The target is a response regulator receiver domain-containing protein from Ekhidna.

Target sequence: MSESKPSLIYLDDEEINLILFREMFKNDFDIFTTTSPHDAIDYVKSNNLDFILTDQLMPIMTGVEFLKELRDGEVAPDSMKVIISGFTQEGEVDSALETKLIDSFVSKPWSYQNLKELLLSRV

Starting antibody Fv, numbered sequentially along each chain: VH: EVQLVQSGAEVKKPGSSVKVSCKASGGDFRNSAISWVRQAPGQGLEWMGVILPVDGTTNYAQKFQGRVTITADESTSTAYMELSSLRSEDTAVYYCARYDDTLTHSALAYWGQGTLVTVSS VL: NFMLTQPHSVSESPGKTVTISCTRSSGNFIYYYVQWYQQRPGSAPTTVIYEKNQRFSGVPDRFSGSIDSSSNSASLTISGLKTEDEADYYCQSRDSSSNRIVFGGGTKLTVL

Modelled complex:
Amino acid sequence: MSESKPSLIYLDDEEINLILFREMFKNDFDIFTTTSPHDAIDYVKSNNLDFILTDQLMPIMTGVEFLKELRDGEVAPDSMKVIISGFTQEGEVDSALETKLIDSFVSKPWSYQNLKELLLSRV
Amino acid sequence: EVQLVQSGAEVKKPGSSVKVSCKASGGDFRNSAISWVRQAPGQGLEWMGVILPVDGTTNYAQKFQGRVTITADESTSTAYMELSSLRSEDTAVYYCARYDDTLTHSALAYWGQGTLVTVSS
Amino acid sequence: NFMLTQPHSVSESPGKTVTISCTRSSGNFIYYYVQWYQQRPGSAPTTVIYEKNQRFSGVPDRFSGSIDSSSNSASLTISGLKTEDEADYYCQSRDSSSNRIVFGGGTKLTVL
Repeated sequence: MSESKPSLIYLDDEEINLILFREMFKNDFDIFTTTSPHDAIDYVKSNNLDFILTDQLMPIMTGVEFLKELRDGEVAPDSMKVIISGFTQEGEVDSALETKLIDSFVSKPWSYQNLKELLLSRV
Repeated sequence: EVQLVQSGAEVKKPGSSVKVSCKASGGDFRNSAISWVRQAPGQGLEWMGVILPVDGTTNYAQKFQGRVTITADESTSTAYMELSSLRSEDTAVYYCARYDDTLTHSALAYWGQGTLVTVSS
Repeated sequence: NFMLTQPHSVSESPGKTVTISCTRSSGNFIYYYVQWYQQRPGSAPTTVIYEKNQRFSGVPDRFSGSIDSSSNSASLTISGLKTEDEADYYCQSRDSSSNRIVFGGGTKLTVL
């Protein structure tokens, strides 16, 4: 019998991105998506997740700020943390990599196969 | 290569409706997002709404809520925009535009050629 | 809701540099992506800049985008102006509270 699919959350304030991501990866992952950083934090506290994916530029809280809140609260220390962004790296993302706040940065545009291979290499 | 080809120009009377088509080729139509944008003569770009063909999700600009209907037919890779209760100020070029299939950014990467709709009595 | 405000027109000589501004009326622009489109007369718009500063495929490197948080504005900068750059330019951002797209009013660039 096959194992259950790896679990993943994707936080992005653009609902269109969430719908498209879910449809693209539904056969690979057990996926939860949300536009709300508050709802994302609550979900991560209540569920053991393999992957935490977030966009960087969002209202209220950036992806880096969201992940810092999880780290400061000691939430999901073993989950792989990935920021997905089209924005050219500034010092904030480089610092997040150096301090191990994130495990990977994925630039837009990304391909289905490349992102799938990145994530599944950790499972 | 993604291409968007729209239906031809139309002349309509006030109070009637118009339905403009946008046929996509290339890319993954089901997993795309298609917006409609209009431009009145000598004016700027005005977003009307978007459809996600995968599940039919739509979102409309407040100004057009109640008058615009955007639909998609996956079998023909065609999106449609219907605008009802037409008035002379609806005279414009209507564009369909599509996000990139593989991206999660907001850019309207591909544009149709535009469809002139003239509303006159 | 918010508005994007652009100057109605700008002009500059060939070979010079021009900057077209796009000011967001509310919400801090550093938290939002901005796109720039070029529209030549009689043509559909084409994408120039996406996600603040990324050039779309085929766009010359003399086109660049930036954000200034102190003025809450985005800028499109075109250096080494050519007569072919004469066009209307639109900024665009998303209203995340309503999940809708907003365009600026457009800027006519004249290359004298």

All structures here, and every verdict on whether binding rises, falls or holds, are computed rather than measured.

Binding is evaluated for H:T104S/L:Q54K, which is predicted to hurt it severely (H: and L: mark the heavy and light chains; target residues have no prefix). H:T104 in CDR-H3 only grazes E14, N17 and K108, while L:Q54 in CDR-L2 hydrogen-bonds to T88 and the G86 backbone. The mutant cannot be placed reliably, so its contacts are unknown. The starting design remains the incumbent, the best so far and the base for the next mutant.

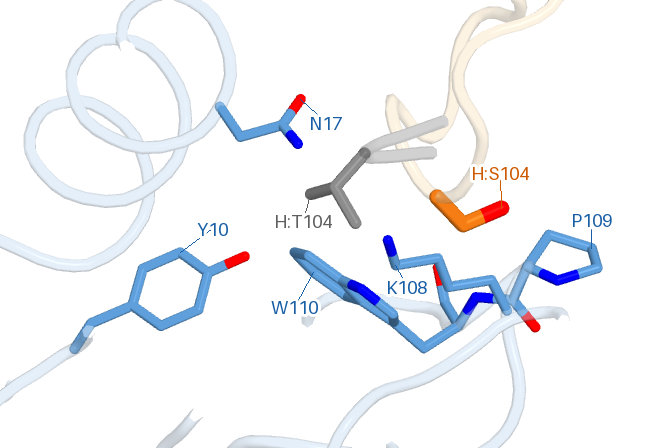
H:T104S near N17, K108 and W110, with the old side chain gray, the new one orange and target residues blue. In every panel, a dashed line is a polar contact in that particular model; the text counts only contacts that most of the models share.

The L:I30Y mutant's predicted engagement with the target remains steady. In CDR-L1, isoleucine just brushes L57, whereas tyrosine lies against T62 and hydrogen-bonds to E92. Elsewhere, L:E51 loses its packing with G86 and H:D55 approaches the like-charged E23, which may offset the gains. The substitution is not kept.

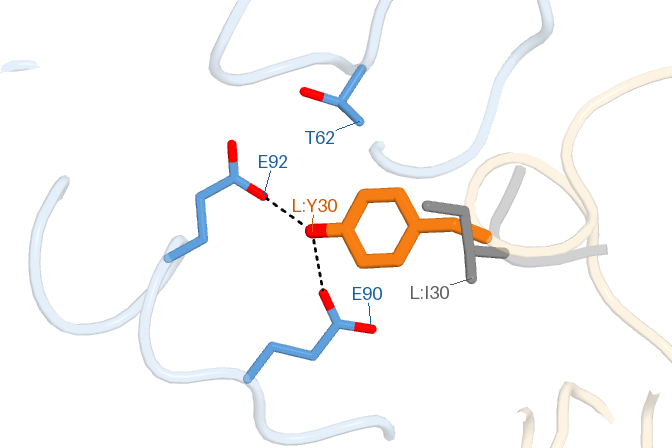
L:I30Y with target residues T62, E90 and E92.

H:T104S is evaluated alone for its effect on binding, and the computed call is unfavorable. Serine keeps threonine's hydroxyl but lacks its methyl group, which might help shape CDR-H3. With faint contacts before and no dependable pose after, the interface does not explain the loss.

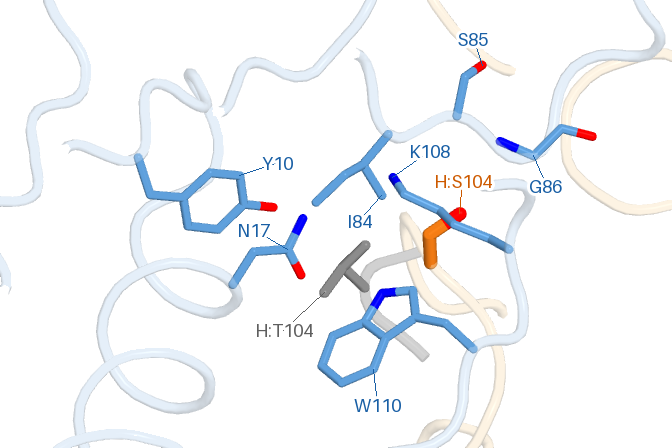
H:T104S amid Y10, N17, S85, K108 and W110.

Binding is modelled for H:V54H/L:K52W, and it suffers badly. H:V54 in CDR-H2 rests against E23, and L:K52 in CDR-L2 lies along L57 and F87. Both substitutions bring in rigid, larger rings that may not fit, although the mutant gives no trustworthy pose to confirm this.

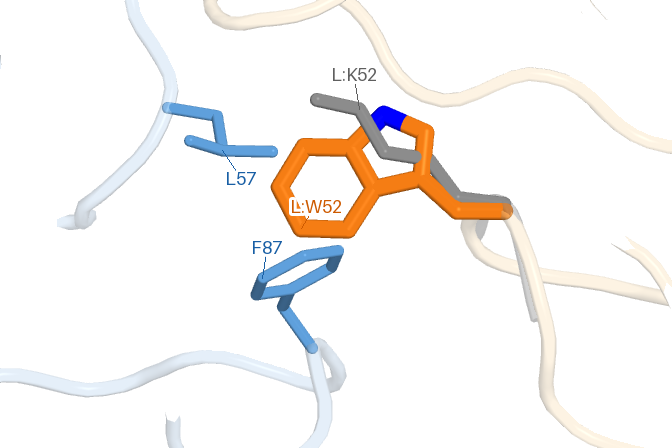
L:K52W beside L57 and F87.

The H:L52F/L:Y31F mutant's engagement is expected to fade. H:L52 in CDR-H2 meets the hydrophobic pair I16 and I19, and L:Y31 in CDR-L1 leans on T62. Phenylalanine adds bulk at the first position and removes a hydroxyl at the second. Either could be responsible, and the new contacts are uncertain.

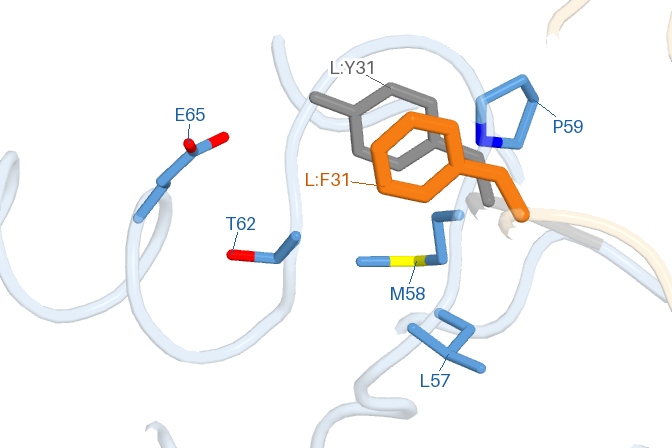
L:Y31F near P59, T62 and E65.

For H:L103I, the predicted effect on binding is unfavorable. This CDR-H3 leucine sits against P109. Isoleucine is just as large but branches closer to the backbone, so shape may matter here as well as hydrophobicity. No reliable pose is available to test that idea.

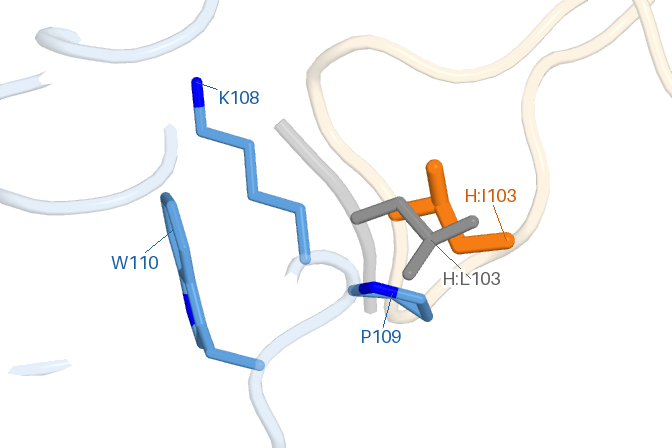
L103I on the heavy chain, with K108, P109 and W110.

Binding is computed for H:S106N, which neither helps nor hurts. The CDR-H3 serine hydrogen-bonds to E14, whereas asparagine hardly touches it. That bond therefore seems to contribute little, perhaps because water can take its place. The incumbent keeps serine.

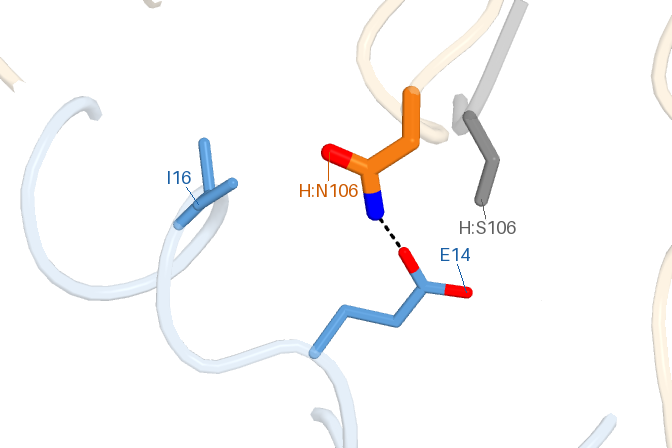
H:S106N alongside E14 and I16.

With H:T104I/L:R94N, modelled engagement weakens. L:R94 in CDR-L3 forms salt bridges with D13 and E14 and hydrogen-bonds to the D13 backbone. A short, neutral asparagine cannot pair with those charges. However, the lightly engaged H:T104 also loses its hydroxyl, and the mutant's placement is uncertain, so neither substitution can be singled out.

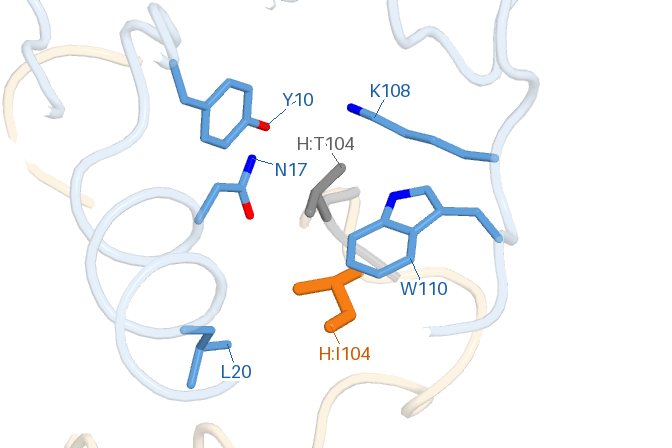
H:T104I among Y10, N17, L20, K108 and W110.

L:S96N is assessed for its effect on binding, and the prediction is neutral. The CDR-L3 serine skims D13 and P59, and the longer asparagine settles against P59. This small addition brings no evident benefit, and the starting design is still the incumbent.

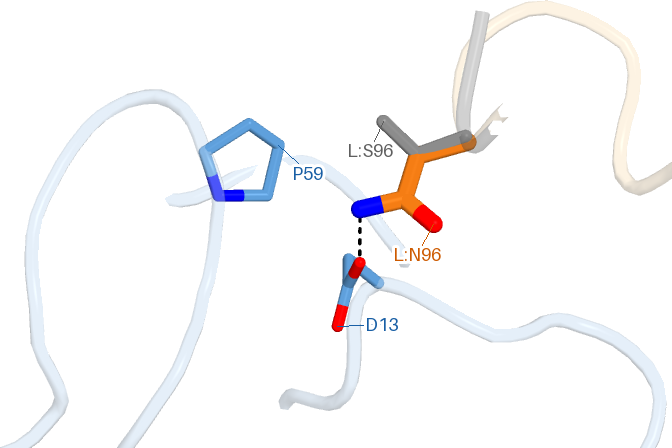
L:S96N next to D13 and P59.

Binding is evaluated for H:D101F, which is predicted to help greatly. The CDR-H3 aspartate makes only glancing contact with M24. Phenylalanine nestles among Y10, N17, L20, F21 and W110, and its backbone hydrogen-bonds to K108. Nearby, H:Y99 gains a hydrogen bond to N17. This largely aromatic and aliphatic pocket probably welcomes a nonpolar ring, whereas a carboxylate would pay heavily to shed its water there. The mutant becomes the incumbent.

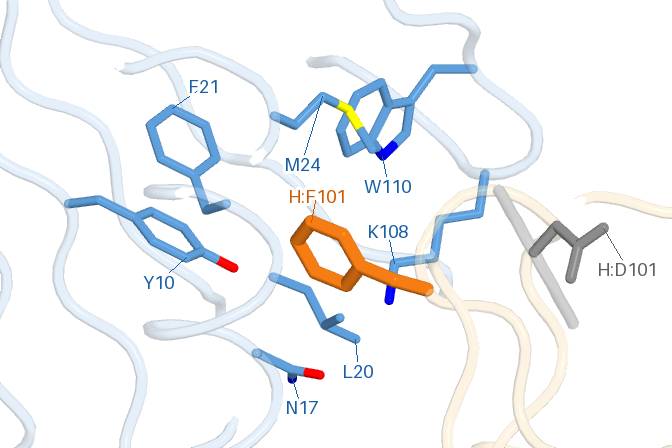
H:D101F with Y10, N17, L20, F21, M24, K108 and W110.

The H:N31F/L:Y31R mutant's engagement is predicted to intensify. In CDR-H1, asparagine touches M24, while phenylalanine covers both E23 and M24. In CDR-L1, tyrosine's contact with T62 and backbone bond with M58 give way to an arginine that lies on P59, hydrogen-bonds to the I60 backbone and forms a salt bridge with E65. Broader packing and a new charge pair plausibly outweigh contacts lost elsewhere with I16 and F87, though the two contributions cannot be separated. Both substitutions enter the incumbent.

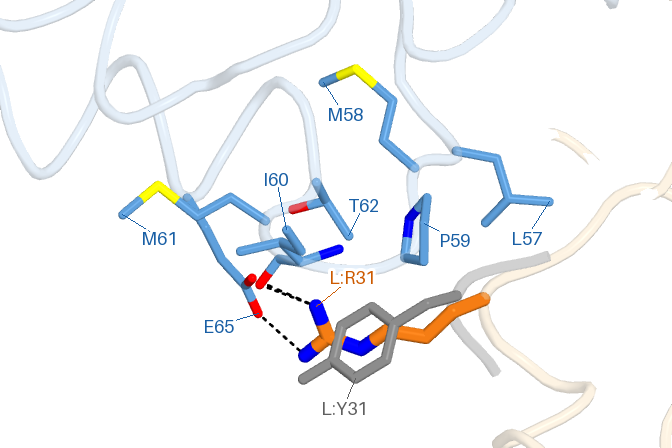
L:Y31R beside the L57 to T62 stretch and E65.

H:T104Y/H:H105W is evaluated for binding, and the computed call is strongly unfavorable. In the incumbent's CDR-H3, the H:T104 backbone hydrogen-bonds to K108, and H:H105 bonds to both D55 and K108. Tyrosine finds no lasting contact, and tryptophan presses against N17 and K108 without those bonds. The larger rings appear to disrupt a close-fitting polar network, and both are discarded.

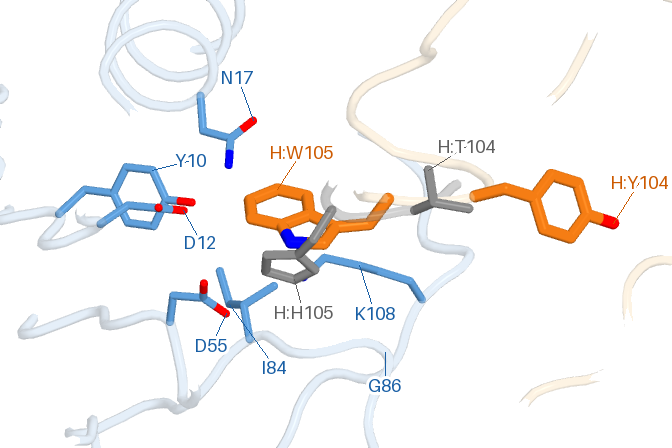
H:T104Y/H:H105W with D12, N17, D55 and K108.

Binding is modelled for H:L52I, which leaves it about the same. Isoleucine preserves leucine's contacts with I16 and I19 and adds L20. This hydrophobic helix face seems to accept either aliphatic shape. A few contacts also appear elsewhere, but without a clear advantage leucine stays.

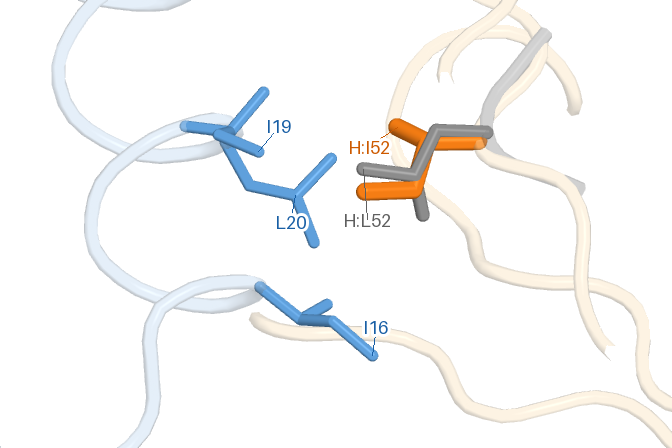
H:L52I near I16, I19 and L20.

The H:R30Y mutant's engagement is expected to hold steady. This CDR-H1 arginine forms a salt bridge with E23 in the starting design, but in the incumbent it merely brushes L20. Tyrosine makes no persistent contact, so there seems little to lose or gain, and it is not adopted.

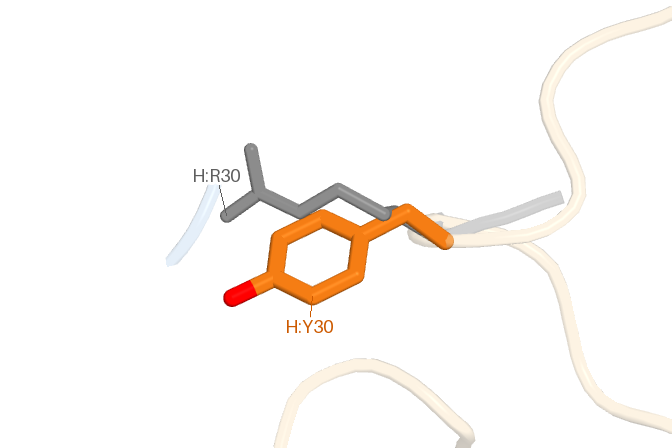
H:R30Y, with no target residue close enough to draw.

For H:F101Y, the predicted verdict on binding is sharply unfavorable. Tyrosine contacts I16, N17 and L20, but loses phenylalanine's packing with Y10, F21 and W110 and the backbone bond to K108. The only chemical difference is a hydroxyl, which suggests that the pocket has no room or no partner for a polar tip. Phenylalanine stays.

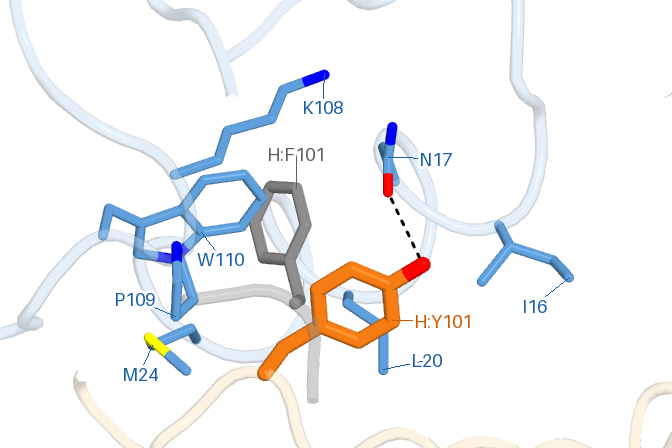
H:F101Y with I16, N17, L20, K108 and W110.

Binding is computed for H:V54H on its own, and it declines. Histidine rests against E23 just as valine does, and other heavy-chain residues even gain packing with I16 and L20, so the contacts do not explain the result. This substitution may account for part of the earlier loss with H:V54H/L:K52W, although the background differs.

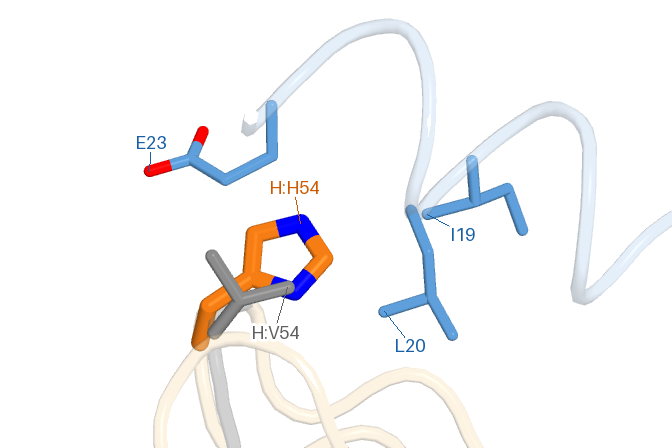
H:V54H near I19, L20 and E23.

The H:Y99R mutant's modelled engagement strengthens. At this CDR-H3 position, arginine retains tyrosine's hydrogen bond to N17 and adds a salt bridge with E14, apparently enough to outweigh its closeness to the positive K108. Other contacts may help too: H:F101 reaches M24, H:H105 bonds to D12, and L:Y33 bonds to the G86 backbone. This mutant becomes the incumbent.

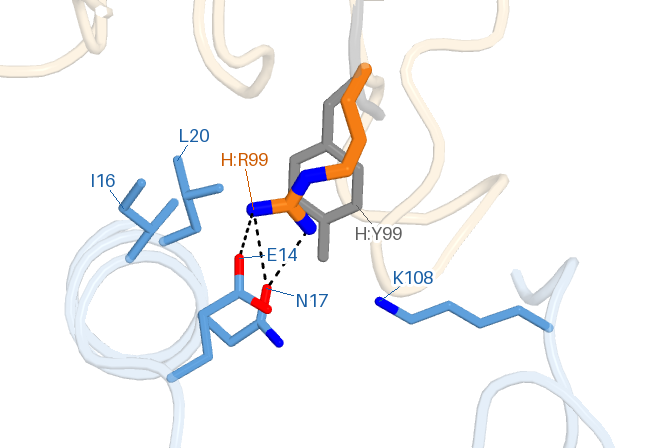
H:Y99R with E14, I16, N17, L20 and K108.

The best design overall carries H:N31F/H:Y99R/H:D101F/L:Y31R. It is predicted to bind far better than the start, and its interface is modelled with confidence.

Final sequence: VH: EVQLVQSGAEVKKPGSSVKVSCKASGGDFRFSAISWVRQAPGQGLEWMGVILPVDGTTNYAQKFQGRVTITADESTSTAYMELSSLRSEDTAVYYCARRDFTLTHSALAYWGQGTLVTVSS VL: NFMLTQPHSVSESPGKTVTISCTRSSGNFIRYYVQWYQQRPGSAPTTVIYEKNQRFSGVPDRFSGSIDSSSNSASLTISGLKTEDEADYYCQSRDSSSNRIVFGGGTKLTVL

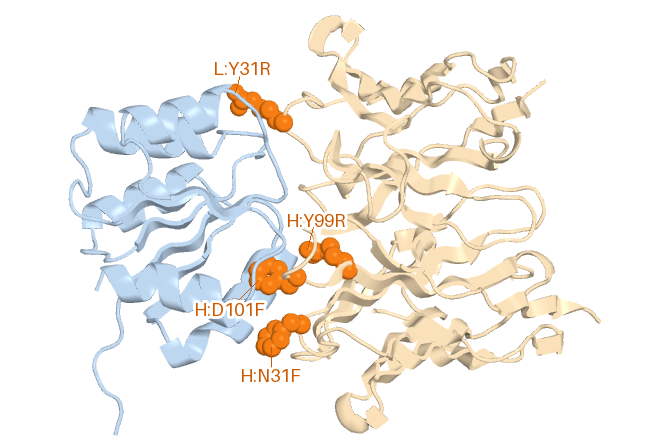
The whole final complex, with the target pale blue, the binder pale orange and side chains that differ from the start as orange spheres.

Against this target, the predictions favor a nonpolar ring anchored beside well-matched polar contacts. The clearest preference is phenylalanine at H:101, among L20, F21, M24 and W110. Around it, they favor leucine or isoleucine at H:52 for I16 and I19, valine over histidine at H:54, and, in the starting background, leucine over isoleucine at H:103.

The target's acidic residues appear to suit arginine: H:R99 pairs with E14, L:R94 with D13 and E14, and L:R31 with E65. Only H:R99 is tested alone, and the benefit of L:R31 is shared with H:F31, which covers E23 and M24. H:T104, H:H105 and L:Y33 supply hydrogen bonds around K108, D12 and D55, and every mutant that replaces H:T104 fares worse.

The predictions argue against a charge or hydroxyl at H:101 and against enlarging H:104 and H:105 together. They also give little reward for the extra contacts tried at L:30 and L:96, so added contact alone is a poor guide to improvement.